# Refining a nanobody against a cupin domain

The target is a cupin type-2 domain-containing protein: MTDGTKNAQKGNDMSESAFDQTFPLGEPNDAYAQYFTGQSYNALLADGSVPVSNITFEPGCRNNWHIHHGTAGGGDQILLCTAGSGWYQADGEEAVSMEPGSAIRVPAGTKHWHGAKADSWFSHVAFITPGEGLRNEWLEPVSDDEYPTRQQNGQNA

The starting binder is a nanobody (VHH): QVQLVESGGGLVQAGGSLKVSCAASGRTISSFNVAWFRQAPGKEREFVSGIRGDGSTEYADSVKGRFTISRDNTKNTVSLQMDSLKPEDTAVYYCAAIPPFYWDITYPDQLPYWGQGTQVTVSS

Folding the sequences together gives this model.
């Protein structure tokens, strides 16, 4: 895993400014691209018993609806917004805004999605609580009709 | 990106042994979780064995005691030694990998990187 693509090999075009953030952009998230609308990136920040990643979303980028599974305390996702502005939405709930400093615990078994707002990049640090049977179940895309077009208040955990 | 290539498949008599290997290129997989799956014609792909970046191993009940998974980081490979082979072990064997994360690698839909497979045929 190397530096993000901030202007290096592509001739450093200033009109396409890199997203300024503390943690690395990482690599394009090619492994899971079929489950995202738009472009996302993944940088492993810390390895070990609880891997921690920085995930970056280009404006308008979001993952599909999905469910994290786990038992014995496992499968909760912790999302910490560090830069930009994004959305989190659990099924049946209003989308909530994520801003730098926002923290969300997504309990295992919750159908949800998250991603950047339409006019902003979005980055969050993420990890999954350890446990048994840890699994991600990808579901349908978040359509343009479902995707919020207006800002809402953030939710602190 | 990661490319995975299996090798070492072939025809072997029941009771015999065979070693299949998974070589990675494009990226070092020394820290990755790596799993072997197999698929016989008309059947679903099933978990055989896995090795995590921390070295811990896991085996399906049907192969426990007969198969041994190992990692060689100097060659960027993961291997599966298969002893006491039975006709029911006949399948295409696939290696699959993911960077370290918590997803249970016994579920094939949790692994983004796959090799093309190597045929193992066990004759009676």
């Amino acid at each position: 895993m190397t530096d993000g693509t901030k202007n290096a090999q592509k001739g450093n075009d200033m009109s396409e400014s890199a997203f300024d953030q503390t943690f690395p952009l990482g690599e394009p998230n090619d492994a899971y691209a079929q489950y995202f609308t738009g472009q996302s990136y993944n940088a492993l920040l810390a390895d070990g018993s609880v891997p921690v990643s920085n995930i970056t979303f280009e404006p308008g980028c979001r993952n599909n609806w999905h469910i994290h599974h786990g038992t014995a305390g496992g499968g909760d996702q912790i999302l910490l917004c560090t830069a930009g502005s994004g959305w989190y939405q659990a099924d049946g709930e209003e989308a909530v805004s994520m801003e730098p400093g926002s923290a969300i615990r997504v309990p295992a078994g919750t159908k949800h999605w998250h991603g950047a707002k339409a006019d902003s990049w979005f980055s969050h640090v993420a990890f999954i609580t350890p446990g048994e049977g840890l699994r991600n179940e990808w579901l349908e895309p978040v359509s343009d009709d479902e995707y919020p077009t207006r800002q809402q208040n953030g939710q602190n955990a | 990106q990661v490319q995975l290539v299996e090798s070492g498949g072939g025809l072997v008599q029941a009771g015999g042994s065979l070693k299949v290997s998974c070589a990675a290129s494009g990226r070092t997989i020394s820290s990755f979780n790596v799993a072997w799956f197999r698929q016989a014609p008309g059947k679903e792909r099933e978990f055989v064995s896995g090795i995590r970046g921390d070295g811990s191993t896991e085996y399906a009940d049907s192969v426990k005691g007969r198969f041994t998974i190992s990692r060689d980081n100097t060659k960027n490979t993961v291997s599966l030694q298969m002893d006491s082979l039975k006709p029911e072990d006949t399948a295409v064997y696939y290696c699959a990998a993911i960077p370290p994360f918590y997803w249970d690698i016994t579920y094939p839909d949790q692994l983004p990187y796959w090799g093309q497979g190597t045929q193992v045929t066990v004759s009676s």

The site spans target strands, carrying Leu44, His68, Ile128, Arg135 and Asn136, and loops, carrying Ala31, Asp47, Pro51 and Leu134. The nanobody, numbered sequentially along its chain, initially meets it mostly through CDR3.

All complexes here are modeled, so every binding outcome is a prediction, not a measurement. Each variant makes replacements in the reference, the best binder so far, and is compared with it.

## 1. Position 112

Problem: What does P112L, in CDR3, do to the starting design?

Solution: Predicted affinity holds steady. Proline rests against the target's Ala31, and leucine also reaches Tyr32, without evident benefit. The starting design remains the reference.

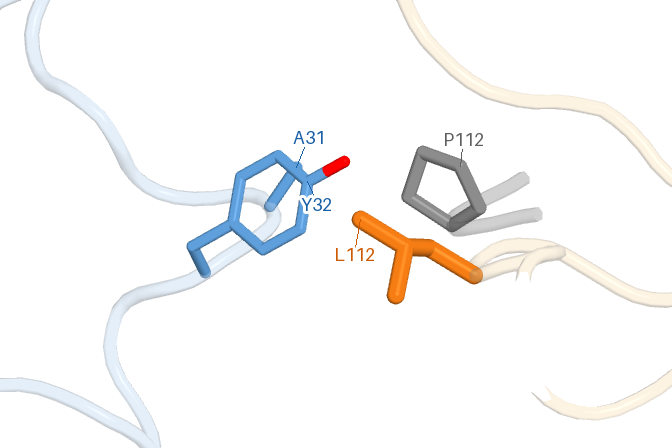
P112L beside target Ala31 and Tyr32, with the old side chain gray, the new one orange and target residues blue. Here and below, any dashes link polar atoms that lie close in one sampled model; the text goes by what most predictions agree on, which may be fewer bonds.

## 2. Positions 53, 103 and 112

Problem: How does G53S in CDR2 fare together with W103Y and P112A in CDR3?

Solution: Predicted affinity rises sharply, making this the reference. Serine hydrogen-bonds to target Asp47, where glycine had no stable contact. Tyrosine gives up tryptophan's packing on target Ile128 and Leu134 but hydrogen-bonds to Asn136. Alanine still touches target Ala31, whose backbone gains a hydrogen bond from binder Tyr113. No single replacement can take the credit.

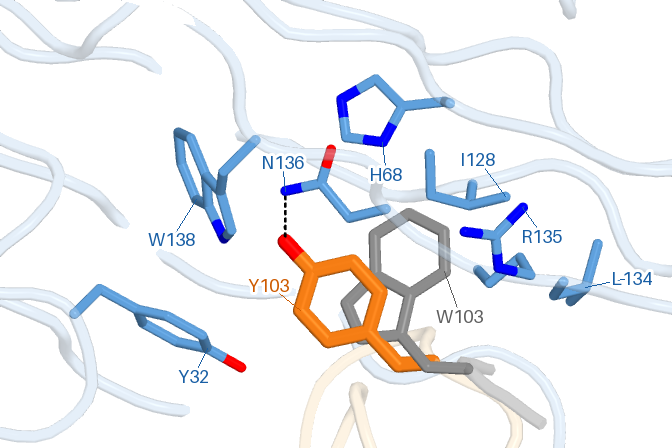
W103Y among target His68, Ile128, Leu134, Arg135 and Asn136.

## 3. Positions 53, 107 and 109

Problem: What follows from combining S53Y, Y107S and D109Y?

Solution: The variant is far less likely to bind, by the model, and is dropped. No reliable pose emerges. In the reference, binder Ser53 bonds to target Asp47, Tyr107 lies against target Gly133 and Arg135, and Asp109 forms a salt bridge with that arginine. Any of these losses could matter.

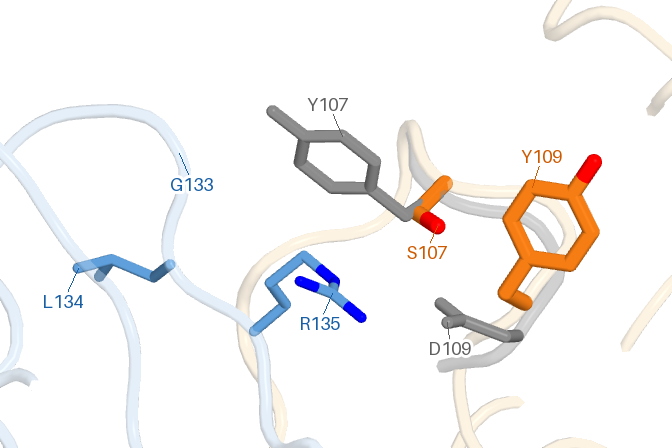
D109Y and Y107S near target Gly133, Leu134 and Arg135, with the variant laid onto the reference pose.

## 4. Position 113

Problem: What happens with Y113N, late in CDR3?

Solution: It is predicted to impair binding severely, so tyrosine stays. Tyrosine packs against target Ala31 and hydrogen-bonds to its backbone, while the shorter asparagine holds no lasting contact. The pose shifts, and binder Asp104 loses its backbone bond to target Leu134, suggesting that Tyr113 helps position the whole loop.

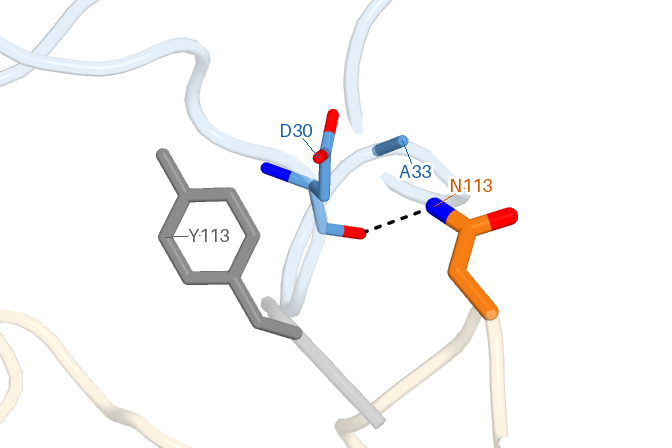
Y113N near target Asp30 and Ala33, with the old binder laid onto the new pose.

## 5. Position 101

Problem: What does removing a CDR3 side chain through F101G do?

Solution: The model finds binding about equally likely, and the reference stands. Phenylalanine contacts the target's Ser53 and Ile55, whereas glycine only grazes Pro51. The ring's packing apparently contributes little.

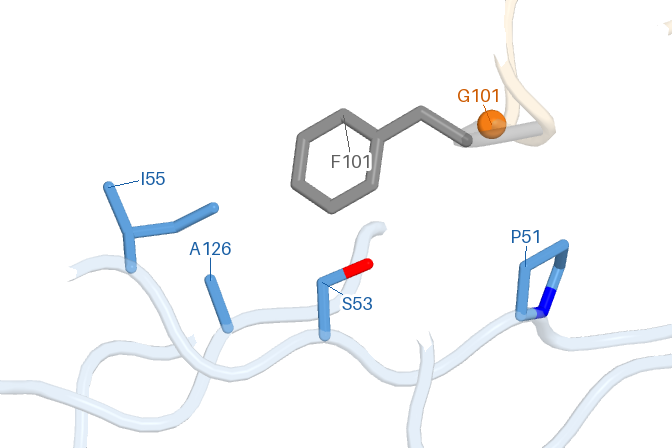
F101G beside target Pro51, Ser53, Ile55 and Ala126.

## 6. Position 54

Problem: How does D54G, in CDR2, affect the design?

Solution: Predicted affinity falls steeply, and aspartate is retained. It sits near the like-charged target Asp47, which glycine merely brushes, so removing the charge might have helped. The contacts do not explain the loss; glycine may make CDR2 too flexible.

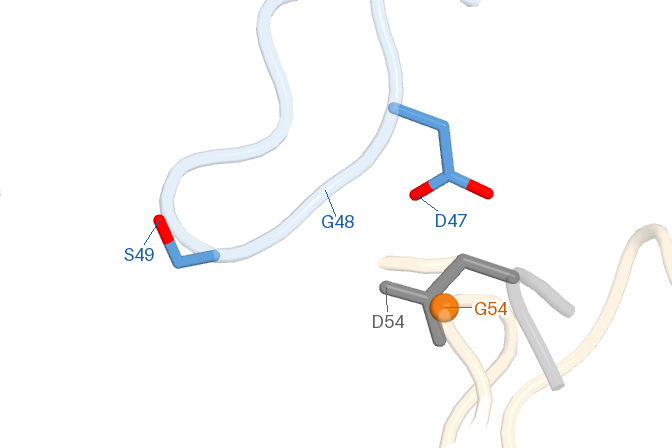
D54G beside target Asp47, Gly48 and Ser49.

## 7. Position 103

Problem: What comes of exchanging a ring for a branched chain with Y103L?

Solution: Predicted affinity rises, and leucine joins the reference. It keeps tyrosine's packing on target Arg135 and Asn136 but loses the His68 contact and the hydrogen bond to Asn136. Binder Pro100 now meets target Pro51, so a smaller residue may let the loop settle more comfortably.

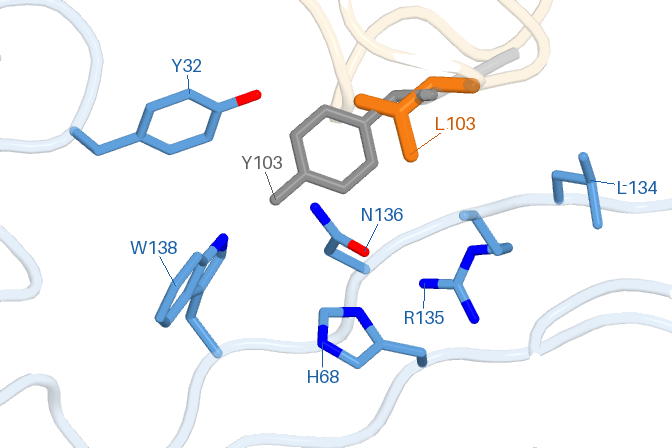
Y103L near target His68, Arg135 and Asn136.

## 8. Position 107

Problem: What does Y107S do on its own?

Solution: Binding becomes much less likely, by the model, and the variant is discarded. Tyrosine covers target Gly133 and Arg135, while serine has no persistent partner. Binder Pro100 and Tyr102 also lose contacts. An aromatic face suits arginine's flat, charged end and probably steadies CDR3. This replacement could alone account for the loss in variant 3.

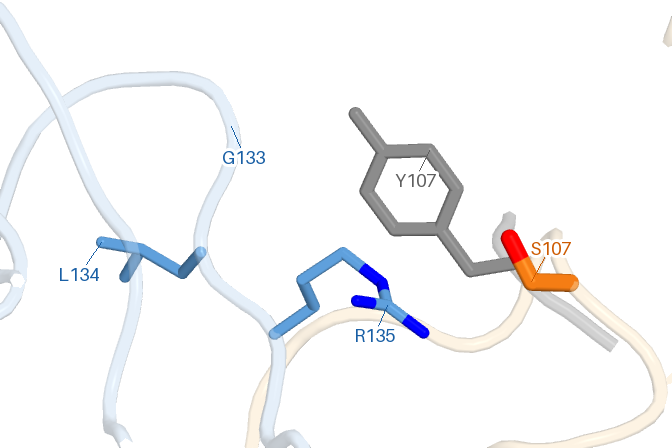
Y107S beside target Gly133, Leu134 and Arg135.

## 9. Position 110

Problem: What is the effect of adding a negative charge to CDR3 with Q110E?

Solution: The replacement is predicted to impair binding, so glutamine remains. Glutamate preserves the contact with target Arg135 and the hydrogen bond to Asn136's backbone, but stops packing against Asn136 and forms no salt bridge. Binder Tyr102 also loses packing. A neutral amide seems to fit better, despite the nearby positive charge.

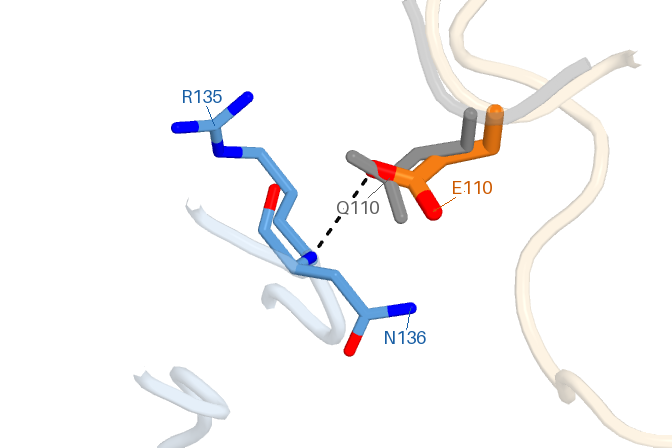
Q110E beside target Arg135 and Asn136.

## 10. Position 102

Problem: How does the design respond to Y102M in CDR3?

Solution: The variant is more likely to bind, by the model, and becomes the reference. Both side chains touch target Pro51, Pro130 and Leu134, but methionine trades the polar Ser49 and Thr129 for Val50 and Ile128. Its flexible, nonpolar chain plausibly matches this hydrophobic patch better, although binder Leu103 loses contact with target Arg135.

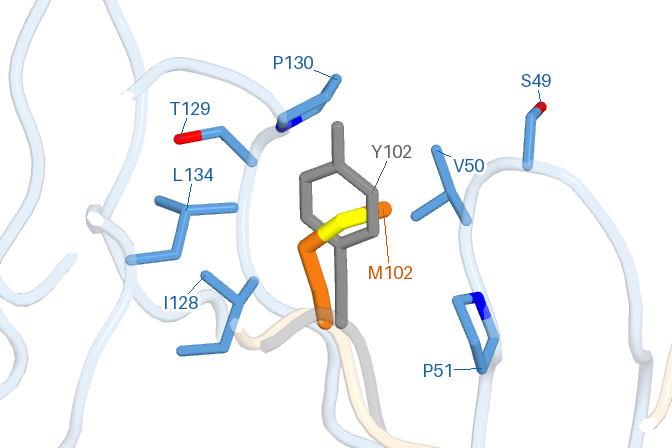
Y102M among target Val50, Pro51, Ile128, Pro130 and Leu134.

## 11. Position 103

Problem: What happens when L103W restores the starting residue?

Solution: Predicted affinity falls, and leucine is kept. Leucine only skims the target, whereas tryptophan hydrogen-bonds to its Tyr32 and packs against His68, Ile128, Leu134, Arg135 and Asn136. However, binder Phe101 loses target Ile128, and binder Met102 loses target Val50. The bulky ring may gain its contacts at its neighbors' expense.

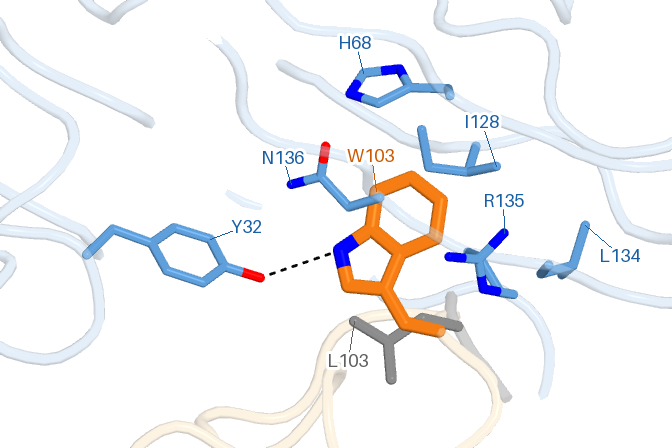
L103W among target Tyr32, His68, Ile128, Leu134, Arg135 and Asn136.

## 12. Position 101

Problem: Where does F101I leave the design?

Solution: Predicted affinity is essentially unchanged, as is the reference. Phenylalanine now rests on target Ile128, while isoleucine makes only glancing contacts there and nearby. Like glycine earlier, it suggests the ring is dispensable.

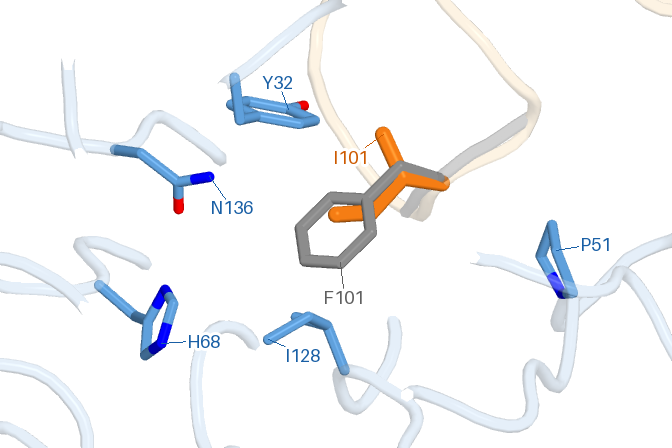
F101I near target Tyr32, Pro51, Ile128 and Asn136.

## 13. Positions 101, 107 and 112

Problem: How do F101R, Y107D and A112G perform together?

Solution: They are predicted to impair binding greatly, and none is kept. Arginine leaves target Ile128 to bond with Tyr32, aspartate swaps tyrosine's packing for a salt bridge with target Arg135, and glycine scarcely reaches target Ala31. Losing binder Tyr107 is a likely cause, given variant 8, but is not isolated here.

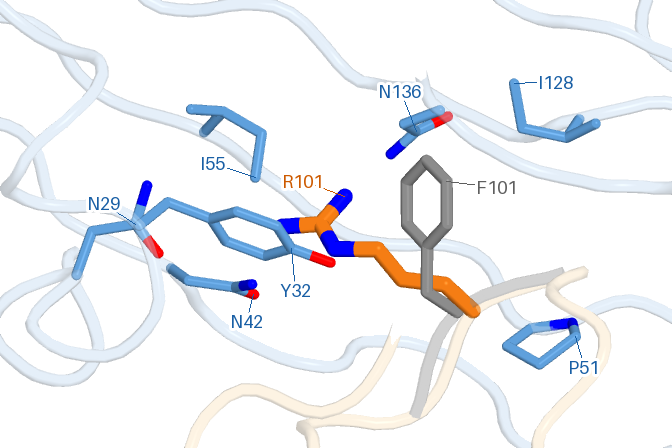
F101R near target Tyr32, Pro51, Ile128 and Asn136.

## 14. Position 113

Problem: What if Y113S puts the hydroxyl on a short side chain?

Solution: Predicted affinity falls dramatically, so tyrosine stays. The model finds no dependable pose, leaving serine's contacts unknown. Together with the asparagine result, this suggests that polarity cannot substitute for tyrosine's reach and packing at target Ala31.

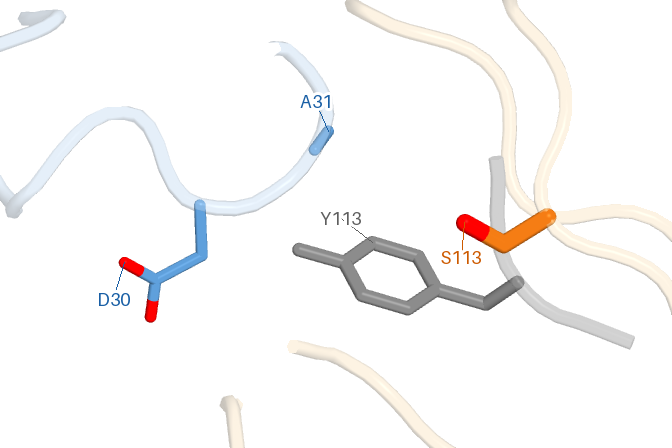
Y113S near target Asp30 and Ala31.

## 15. Position 54

Problem: What does D54P do in CDR2?

Solution: Predicted binding stays level, and the reference keeps aspartate. Proline retains aspartate's contact with target Gly48 and adds Asp47. Proline and glycine both remove the charge, yet only glycine lowers predicted affinity, so backbone restraint or modest packing probably matters more than charge.

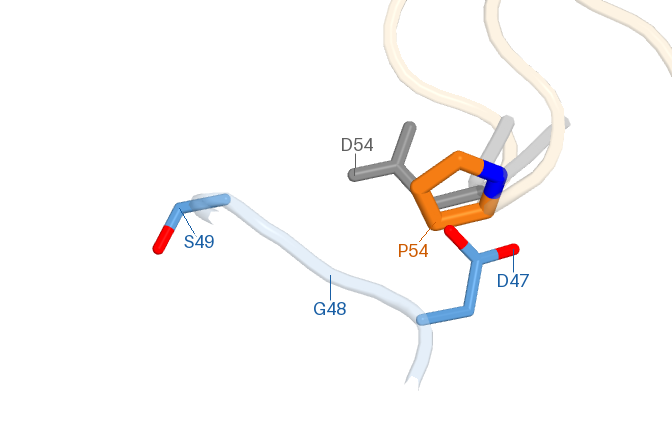
D54P beside target Asp47, Gly48 and Ser49.

## 16. Positions 101, 104 and 107

Problem: What results from F101L, D104V and Y107D together?

Solution: This variant is less likely to bind, by the model, and is set aside. Leucine moves from target Ile128 to Tyr32. Valine touches target Leu134, but the backbone-to-backbone hydrogen bond is gone, and the new aspartate hardly meets target Arg135. Binder Met102 also loses much of its hydrophobic patch. The three effects cannot be separated.

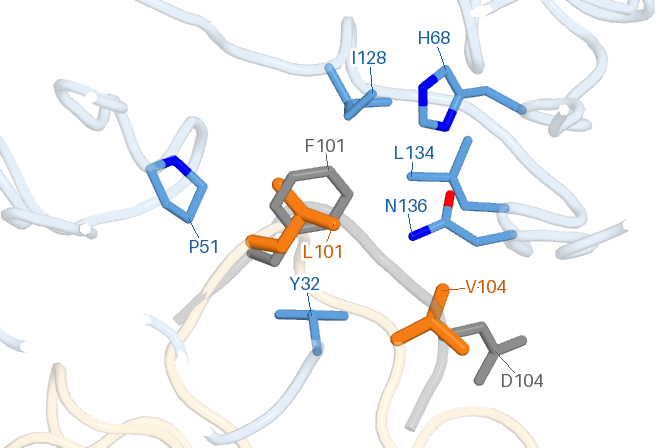
F101L and D104V near target Tyr32, Ile128 and Leu134.

## 17. Position 53

Problem: How does S53Y fare alone?

Solution: Predicted affinity falls, and serine remains. Tyrosine exchanges serine's hydrogen bond to target Asp47 for one to Gly48's backbone, packing against Asp47 and Pro51. Binder Asp54 loses target Gly48, suggesting that the larger side chain crowds this loop.

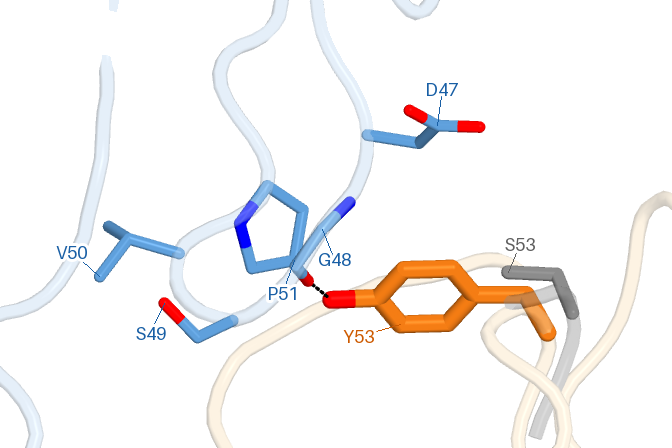
S53Y beside target Asp47, Gly48 and Pro51.

## What the predictions favor

The best design is variant 10, which carries G53S, Y102M, W103L and P112A and is predicted to bind far better than the start: QVQLVESGGGLVQAGGSLKVSCAASGRTISSFNVAWFRQAPGKEREFVSGIRSDGSTEYADSVKGRFTISRDNTKNTVSLQMDSLKPEDTAVYYCAAIPPFMLDITYPDQLAYWGQGTQVTVSS

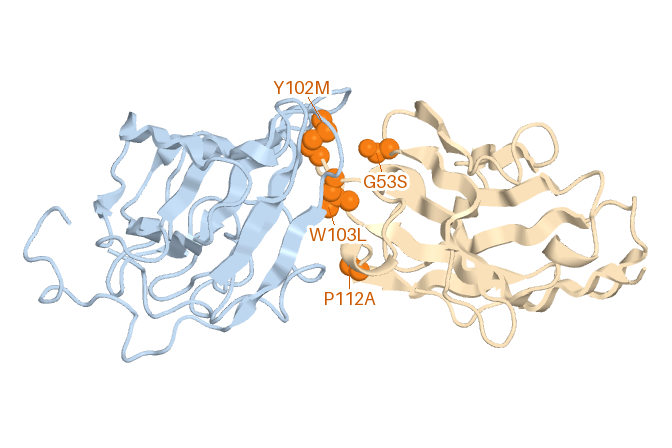
The final complex, with the target pale blue, the binder pale orange and side chains that differ from the start as orange spheres.

The predictions favor tyrosines at binder positions 107 and 113, against target Arg135 and Ala31 respectively. Position 102 suits a flexible hydrophobic chain on the target's Val50, Pro51, Ile128, Pro130 and Leu134, with a modest leucine beside it at 103. Position 53 suits a small hydrogen-bond donor facing target Asp47, and 110 a neutral amide at target Asn136.

Binder Asp104's backbone bond to target Leu134 and binder Asp109's salt bridge to target Arg135 persist in the final model, though neither is tested alone. Positions 101 and 112 tolerate some variation, and 54 accepts proline.

By the model, the things to avoid are small polar residues at 107 or 113, glycine at 54, glutamate at 110, and bulky rings at 53 or 103, even when they add contacts.